The target is a YcfA family protein from Candidatus Bipolaricaulota.

Target sequence: MLSKNLKKRLAKLKRNPKHVRFDQLDALLRAAGFTLRGVHGSHYYYKRGKKLITLVKPHGGRKFCAPQDVKDLVRYLEHEVNSHEEEL

Starting binder sequence: MNYIELLKDEALTVIFKLDEKLPFGTFKKEVSEKELGEYIVEVAKIAKERGFSGPIIYDFEYN

Computed backbone of the complex, before any changes:
């Protein structure tokens, strides 16, 4: 069951997708029930059931994930959270 | 090679970037656990060449 805390974290990232570190997105996916399945180069891939999702870790001296990647991930996870709650 | 057809054959779904073409027909490609990482990177490269750089979501089954 996704927590109320996860929904608050998603809303916060949606409002401010800049200056988001990779560790924040990693923690977000783990809180959403994904587990890290593997890493290849800068690509981290996470698994939950029959779903697999990828993230790109910032490299080349960059500290933050691309804001669009943050937005896309947040939108996906919001959809998953809302769909699960509606089923209940 | 048709860029869109390749993505459909790989069962790629980009929830936020492909809403106007939803749903894609999906063909499951069998990829071993050892090849999964290389496959993910190759797909990301193809998607980037086609203008997509965000997270990629795969549906898959274990054999």
């Amino acid at each position: 069951m996704l927590s109320k805390n996860l929904k608050k974290r998603l809303a916060k990232l949606k409002r401010n997708p800049k200056h988001v570190r990779f560790d924040q997105l990693d923690a977000l996916l783990r809180a959403a029930g994904f587990t890290l399945r593997g890493v290849h180069g800068s690509h981290y891939y996470y698994k939950r059931g029959k779903k697999l999702i990828t993230l790109v870790k910032p490299h080349g001296g960059r500290k933050f994930c691309a804001p669009q990647d943050v937005k896309d991930l947040v939108r996906y996870l919001e959809h998953e959270v809302n769909s699960h709650e509606e089923e209940l | 090679m048709n860029y869109i057809e390749l993505l459909k054959d790989e069962a790629l779904t980009v929830i936020f970037k492909l809403d106007e073409k939803l749903p894609f027909g999906t063909f499951k490609k069998e990829v071993s656990e050892k090849e999964l990482g290389e496959y993910i990177v190759e797909v990301a490269k193809i998607a980037k060449e086609r203008g997509f750089s965000g997270p990629i979501i795969y549906d898959f089954e274990y054999n």

Nothing here has been measured: all structures and effects on binding are computed predictions.

## Phe52Tyr

Phe52, in a binder loop, only grazes the target's Asp72. What does adding a hydroxyl with Phe52Tyr do?

Result: The variant ranks higher and becomes the parent sequence. Tyr52 hydrogen bonds to Asp72, probably helping by giving the carboxylate a donor that phenylalanine lacks.

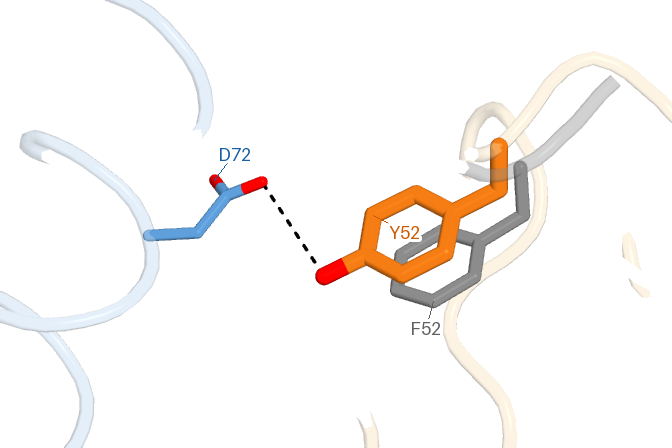
Phe52Tyr beside Asp72, with the old side chain gray, the new one orange and the target's residues blue. In every panel, a dashed line is a polar contact in that particular model; the text counts only contacts that most of the models share.

## Pro55Ile

The binder's loop residue Pro55 rests against the target's Ile53, Leu55, Asp69, Asp72 and Leu73. How does Pro55Ile fare?

Result: It comes out far ahead in the prediction and is carried forward. Ile55 keeps these neighbors except Ile53. The binder's Leu22 now meets the target's Tyr76, while Ser53 and the Gly54 backbone hydrogen bond to the target's Asp72 and Asp69, respectively. Tyr52 loses its bond, and Phe60 leaves the target's Lys51. Removing proline's ring probably lets the loop resettle while preserving a hydrophobic anchor.

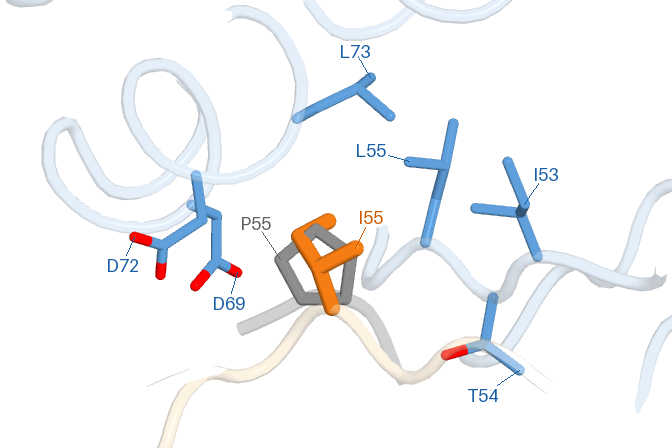
Pro55Ile among the target's Ile53, Leu55, Asp69, Asp72 and Leu73.

## Asp19Glu

Asp19, in a binder loop, makes no lasting contact with the target. Does lengthening it with Asp19Glu matter?

Result: The variant ranks far lower, and its position on the target is uncertain. Contacts do not explain this; the shorter side chain may support the loop's shape.

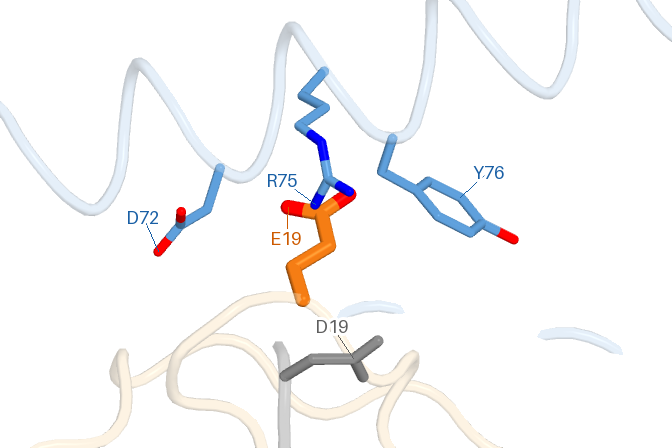
Asp19Glu overlaid on the parent's pose, with the target's Asp72, Arg75 and Tyr76.

## Gly37Ala

Gly37, in the binder's helix, brushes the target's His40 and Tyr45. What follows when Gly37Ala adds a methyl group?

Result: The edit is predicted to impair binding severely, leaving no reliable placement. Alanine usually suits helices, so the likely trouble is lack of room beside the target's rings.

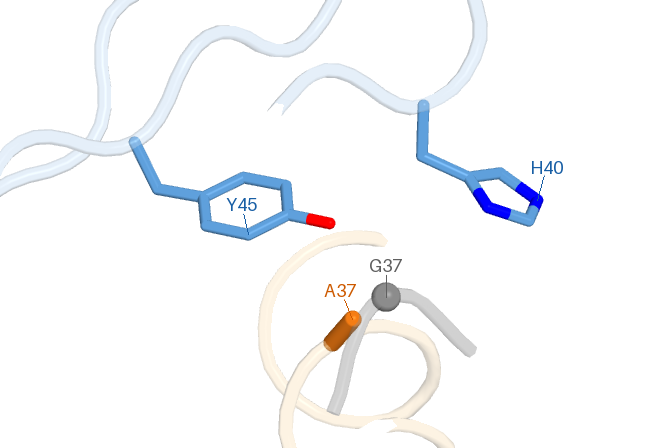
Gly37Ala overlaid on the parent's pose, with the target's His40 and Tyr45.

## Gly37Pro

Gly37Pro puts a ring at the same spot by the target's His40 and Tyr45. How does it compare with glycine?

Result: It underperforms badly in silico, without a dependable docking position. Proline also adds bulk, and its missing backbone NH may disturb the helix.

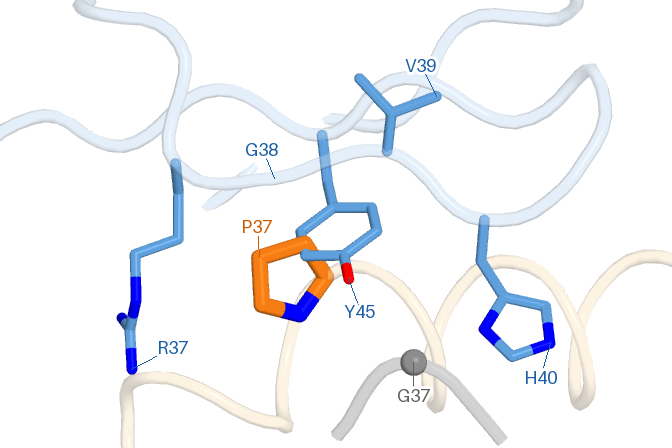
Gly37Pro overlaid on the parent's pose, with the target's Arg37, His40 and Tyr45.

## Asp59Val

Asp59, on the binder's interface strand, forms a salt bridge with the target's Lys51. What happens with Asp59Val, which trades charge for a strand-favoring side chain?

Result: A large drop in affinity is expected, and the binding mode is unresolved. Valine cannot pair with lysine's charge, which probably outweighs its taste for strands.

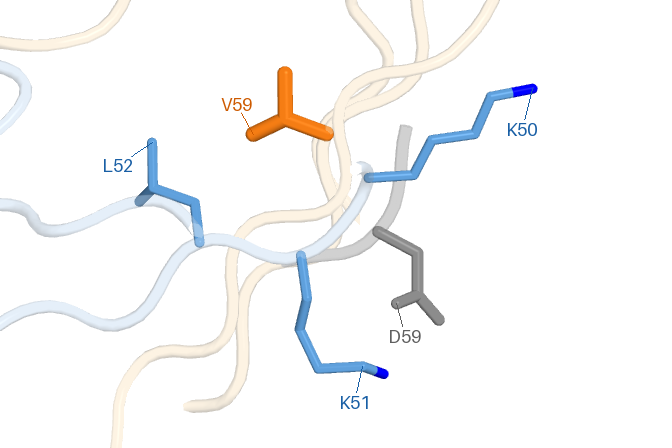
Asp59Val overlaid on the parent's pose, with the target's Lys50, Lys51 and Leu52.

## Tyr58Asp

The binder's Tyr58 pairs its backbone with the target's Leu52 and lies against Leu52 and Thr54. How does this strand position respond to Tyr58Asp?

Result: The prediction puts it far behind, with no trustworthy arrangement of the chains. Aspartate likely removes aromatic cover and sets a charge beside a hydrophobic leucine.

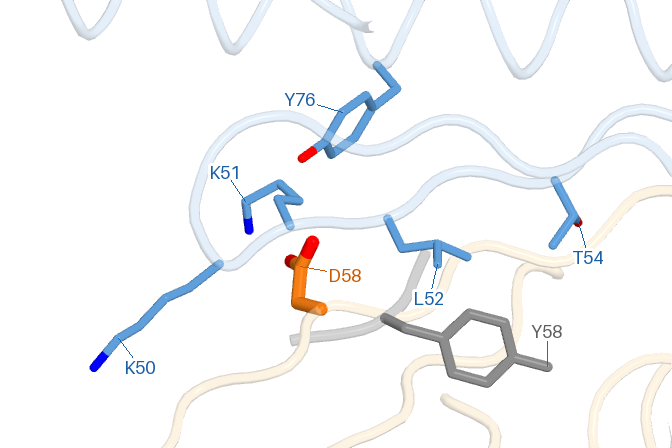
Tyr58Asp overlaid on the parent's pose, with target residues including Leu52 and Thr54.

## Tyr62Trp

Tyr62, in a loop at the binder's end, only skims the target's Lys50. What does the larger ring of Tyr62Trp bring?

Result: The variant ranks much lower and cannot be placed reliably. So light a contact hardly explains this, though the indole may fit poorly.

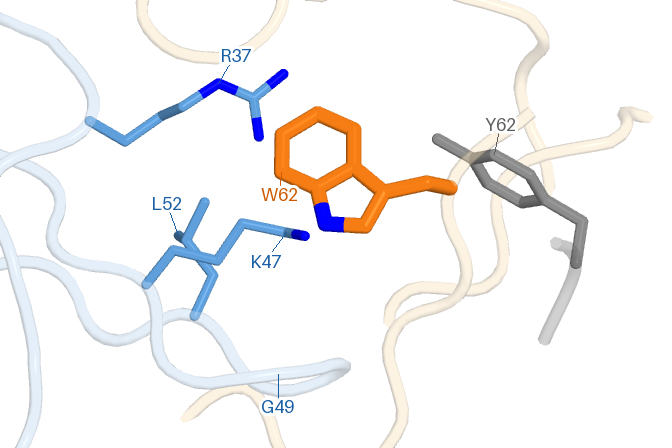
Tyr62Trp overlaid on the parent's pose, with the target's Arg37, Lys47, Gly49 and Leu52.

## Ile56Lys

The binder's strand residue Ile56 hydrogen bonds through its backbone to the target's Thr54. Does the side chain matter, as Ile56Lys tests?

Result: Predicted binding is greatly impaired, and the docking is uncertain. Isoleucine's branched, hydrophobic side chain probably steadies the strand in a way that flexible, charged lysine cannot.

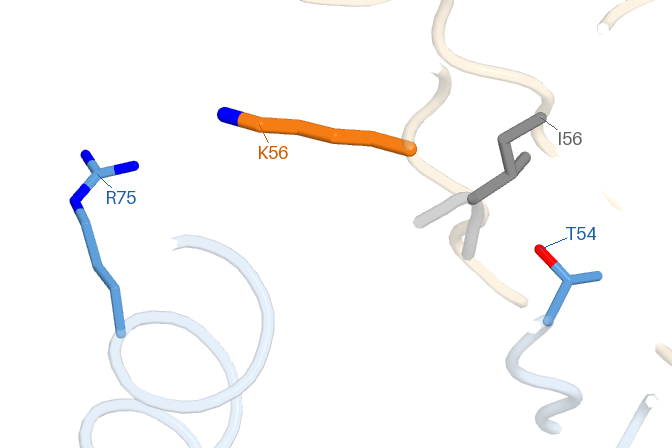
Ile56Lys overlaid on the parent's pose, with the target's Thr54 and Arg75.

## Gly37Thr

Gly37Thr places a branched, polar side chain where the binder's glycine skirts the target's His40 and Tyr45. What is the effect?

Result: The variant ranks far below the parent sequence. Thr37 does contact His40, but the binder's Leu36 loses the target's Tyr45, and Ile40 loses the target's Thr54. As with alanine and proline, added bulk seems to hinder the helix's close approach.

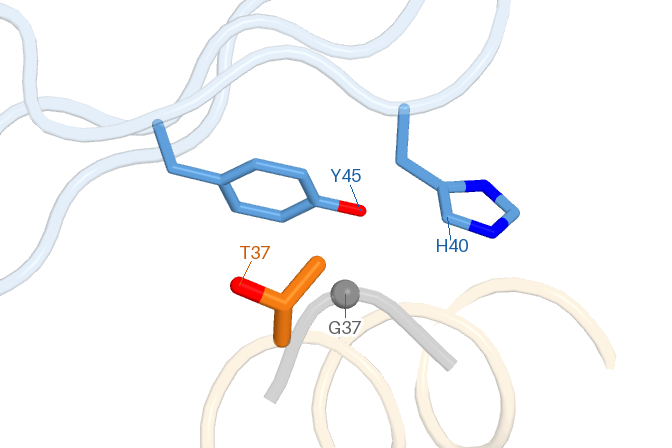
Gly37Thr beside the target's His40 and Tyr45.

## Ile56His

Ile56His puts an imidazole on the binder residue whose backbone bonds to the target's Thr54. How does this compare with isoleucine?

Result: It falls far behind in the prediction, with no settled binding mode. Like lysine, histidine is polar and lacks the beta branch that probably supports this strand.

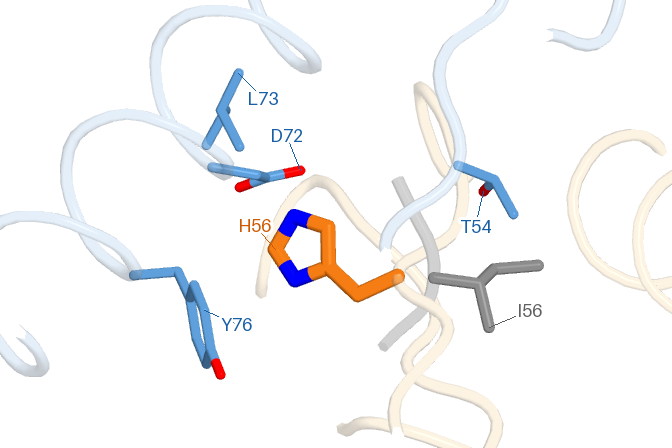
Ile56His overlaid on the parent's pose, with the target's Thr54, Asp72, Leu73 and Tyr76.

## Glu42Lys and Asp59Val

Glu42, in the binder's helix, has no persistent target contact, while Asp59 pairs with the target's Lys51. What do Glu42Lys and Asp59Val do together?

Result: The pair underperforms heavily in silico, and its placement is unclear. Asp59Val alone also ranks far lower, so losing the salt bridge may suffice; the effect of Glu42Lys cannot be separated.

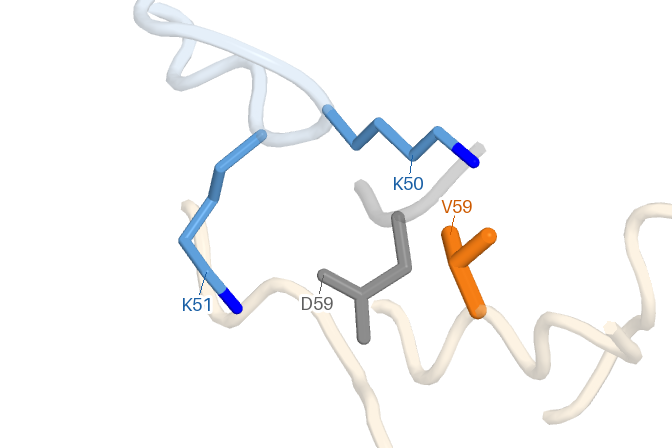
Asp59Val overlaid on the parent's pose, with the target's Lys50 and Lys51.

## Leu36Lys

Leu36, in the binder's helix, leans on the target's Arg37 and Tyr45. What comes of introducing a charge with Leu36Lys?

Result: The edit is expected to reduce affinity sharply, and no credible complex emerges. Lysine probably covers the tyrosine less well and is repelled by the arginine.

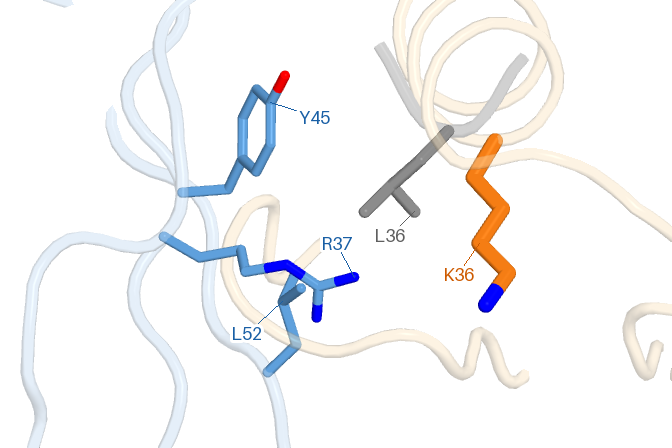
Leu36Lys overlaid on the parent's pose, with the target's Arg37, Tyr45 and Leu52.

## Ile55Tyr

The binder's Ile55 nestles among the target's Leu55, Asp69, Asp72 and Leu73. How does this site take Ile55Tyr?

Result: The variant ranks far lower, with a doubtful position on the target. A site that accepts proline and prefers isoleucine is probably too tight for tyrosine.

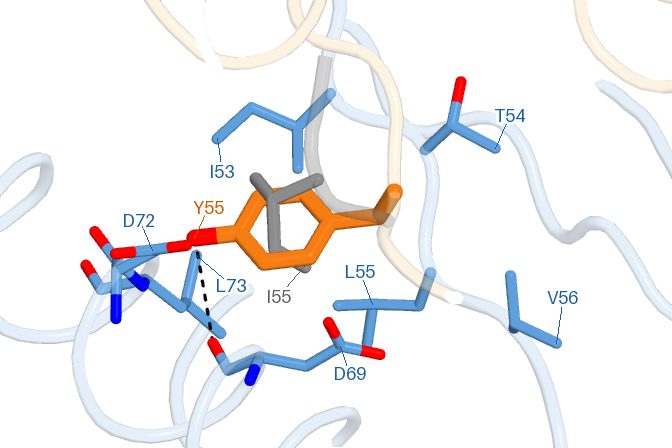
Ile55Tyr with target residues including Leu55, Asp69, Asp72 and Leu73.

## Ile57Val

Ile57, on the binder's strand, contacts the target's Ile53 and Tyr76. What does trimming one carbon with Ile57Val do?

Result: The variant outperforms the parent sequence in silico and replaces it. Val57 keeps Tyr76 but loses Ile53, and the binder's Glu20 gains a backbone hydrogen bond to the target's Arg75. A small shift in seating may explain the gain.

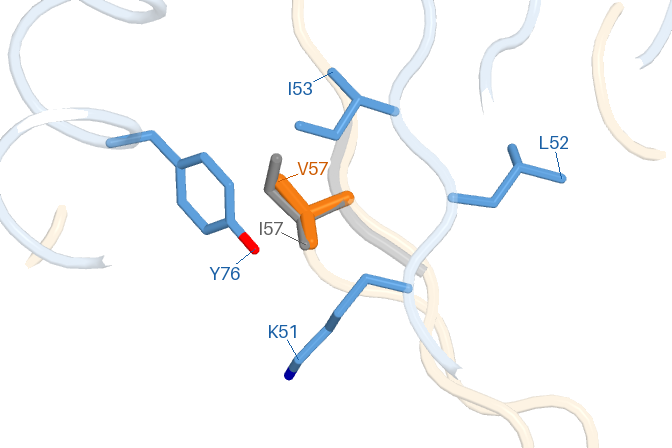
Ile57Val with the target's Lys51, Leu52, Ile53 and Tyr76.

## Ile56Val

Ile56Val makes the same trim at the binder residue whose backbone bonds to the target's Thr54. What happens here?

Result: It ranks lower. Val56 keeps the bonds to Thr54, but the binder's Glu20 and Gly54 lose their backbone bonds to the target's Arg75 and Thr54, respectively. Branching seems to preserve the pairing that is uncertain with lysine or histidine, while isoleucine's extra carbon may brace the surroundings.

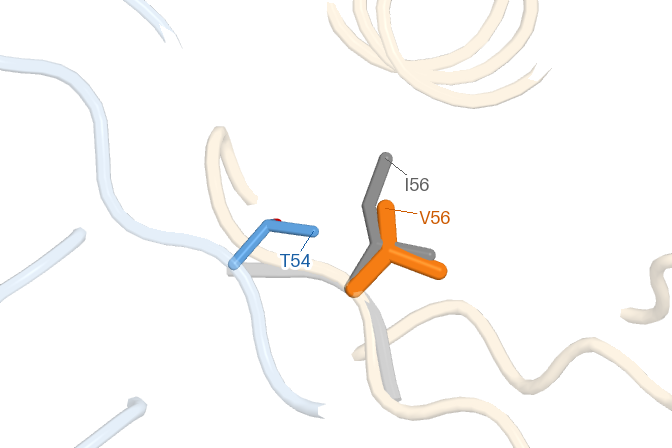
Ile56Val beside the target's Thr54.

## Arg50His and Val57Ile

Arg50, in the binder's helix, has no stable target contact, and Val57 touches the target's Tyr76. What happens when Arg50His accompanies Val57Ile, which restores isoleucine?

Result: The variant comes out ahead in the prediction and is kept. Ile57 contacts the target's Lys51, Ile53 and Tyr76, while His50 stays clear of the target. Only His50 distinguishes this variant from the lower-ranked parent sequence that preceded Ile57Val, which suggests that it helps, though contacts do not show how.

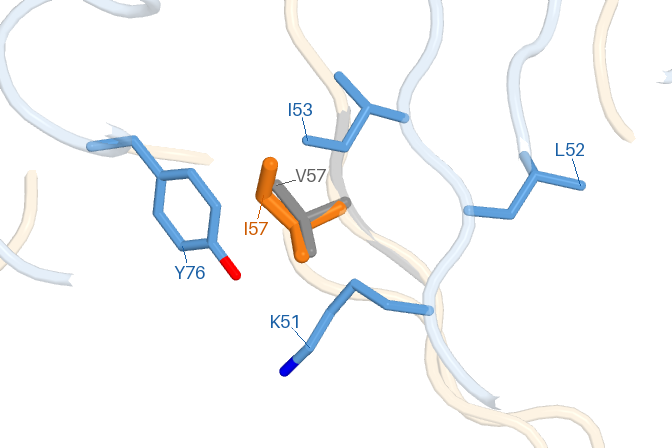
Val57Ile with the target's Lys51, Leu52, Ile53 and Tyr76.

## What the target wants

This last variant is the best overall. It carries Arg50His, Phe52Tyr and Pro55Ile, ranks far above the start, and has a confidently predicted interface.

Final binder sequence: MNYIELLKDEALTVIFKLDEKLPFGTFKKEVSEKELGEYIVEVAKIAKEHGYSGIIIYDFEYN

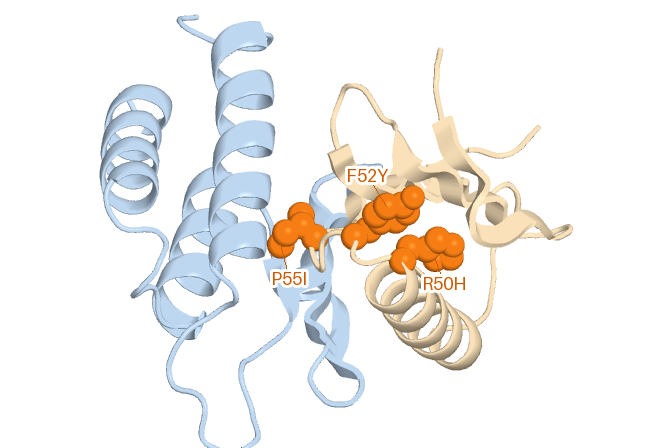
The final complex, with the target pale blue, the binder pale orange and side chains that differ from the start as orange spheres.

The predictions favor a binder strand whose residues 56, 58 and 60 pair through their backbones with the target's Thr54, Leu52 and Lys50. Along it, they prefer isoleucine at 56, valine or isoleucine at 57 against the target's Tyr76, tyrosine at 58 over its Leu52, and aspartate at 59 opposite its Lys51.

In the preceding loop, the largest predicted gain comes from a medium-sized aliphatic residue, Ile55, beside the target's Leu73, with Ser53 and Gly54 bonding to the target's Asp72 and Asp69. On the binder's helix, the predictions favor hydrophobic Leu36 against the target's Tyr45 and glycine at 37. Glu33 forms a salt bridge with the target's Arg37, and Ile40 and Val41 add packing, but these three are untested.

The predictions disfavor a side chain at binder position 37, an aromatic ring at 55, polar or charged replacements at 36, 56 and 58, and loss of the acid at 59. They also favor leaving Asp19 and Tyr62 alone, although neither makes much contact with the target.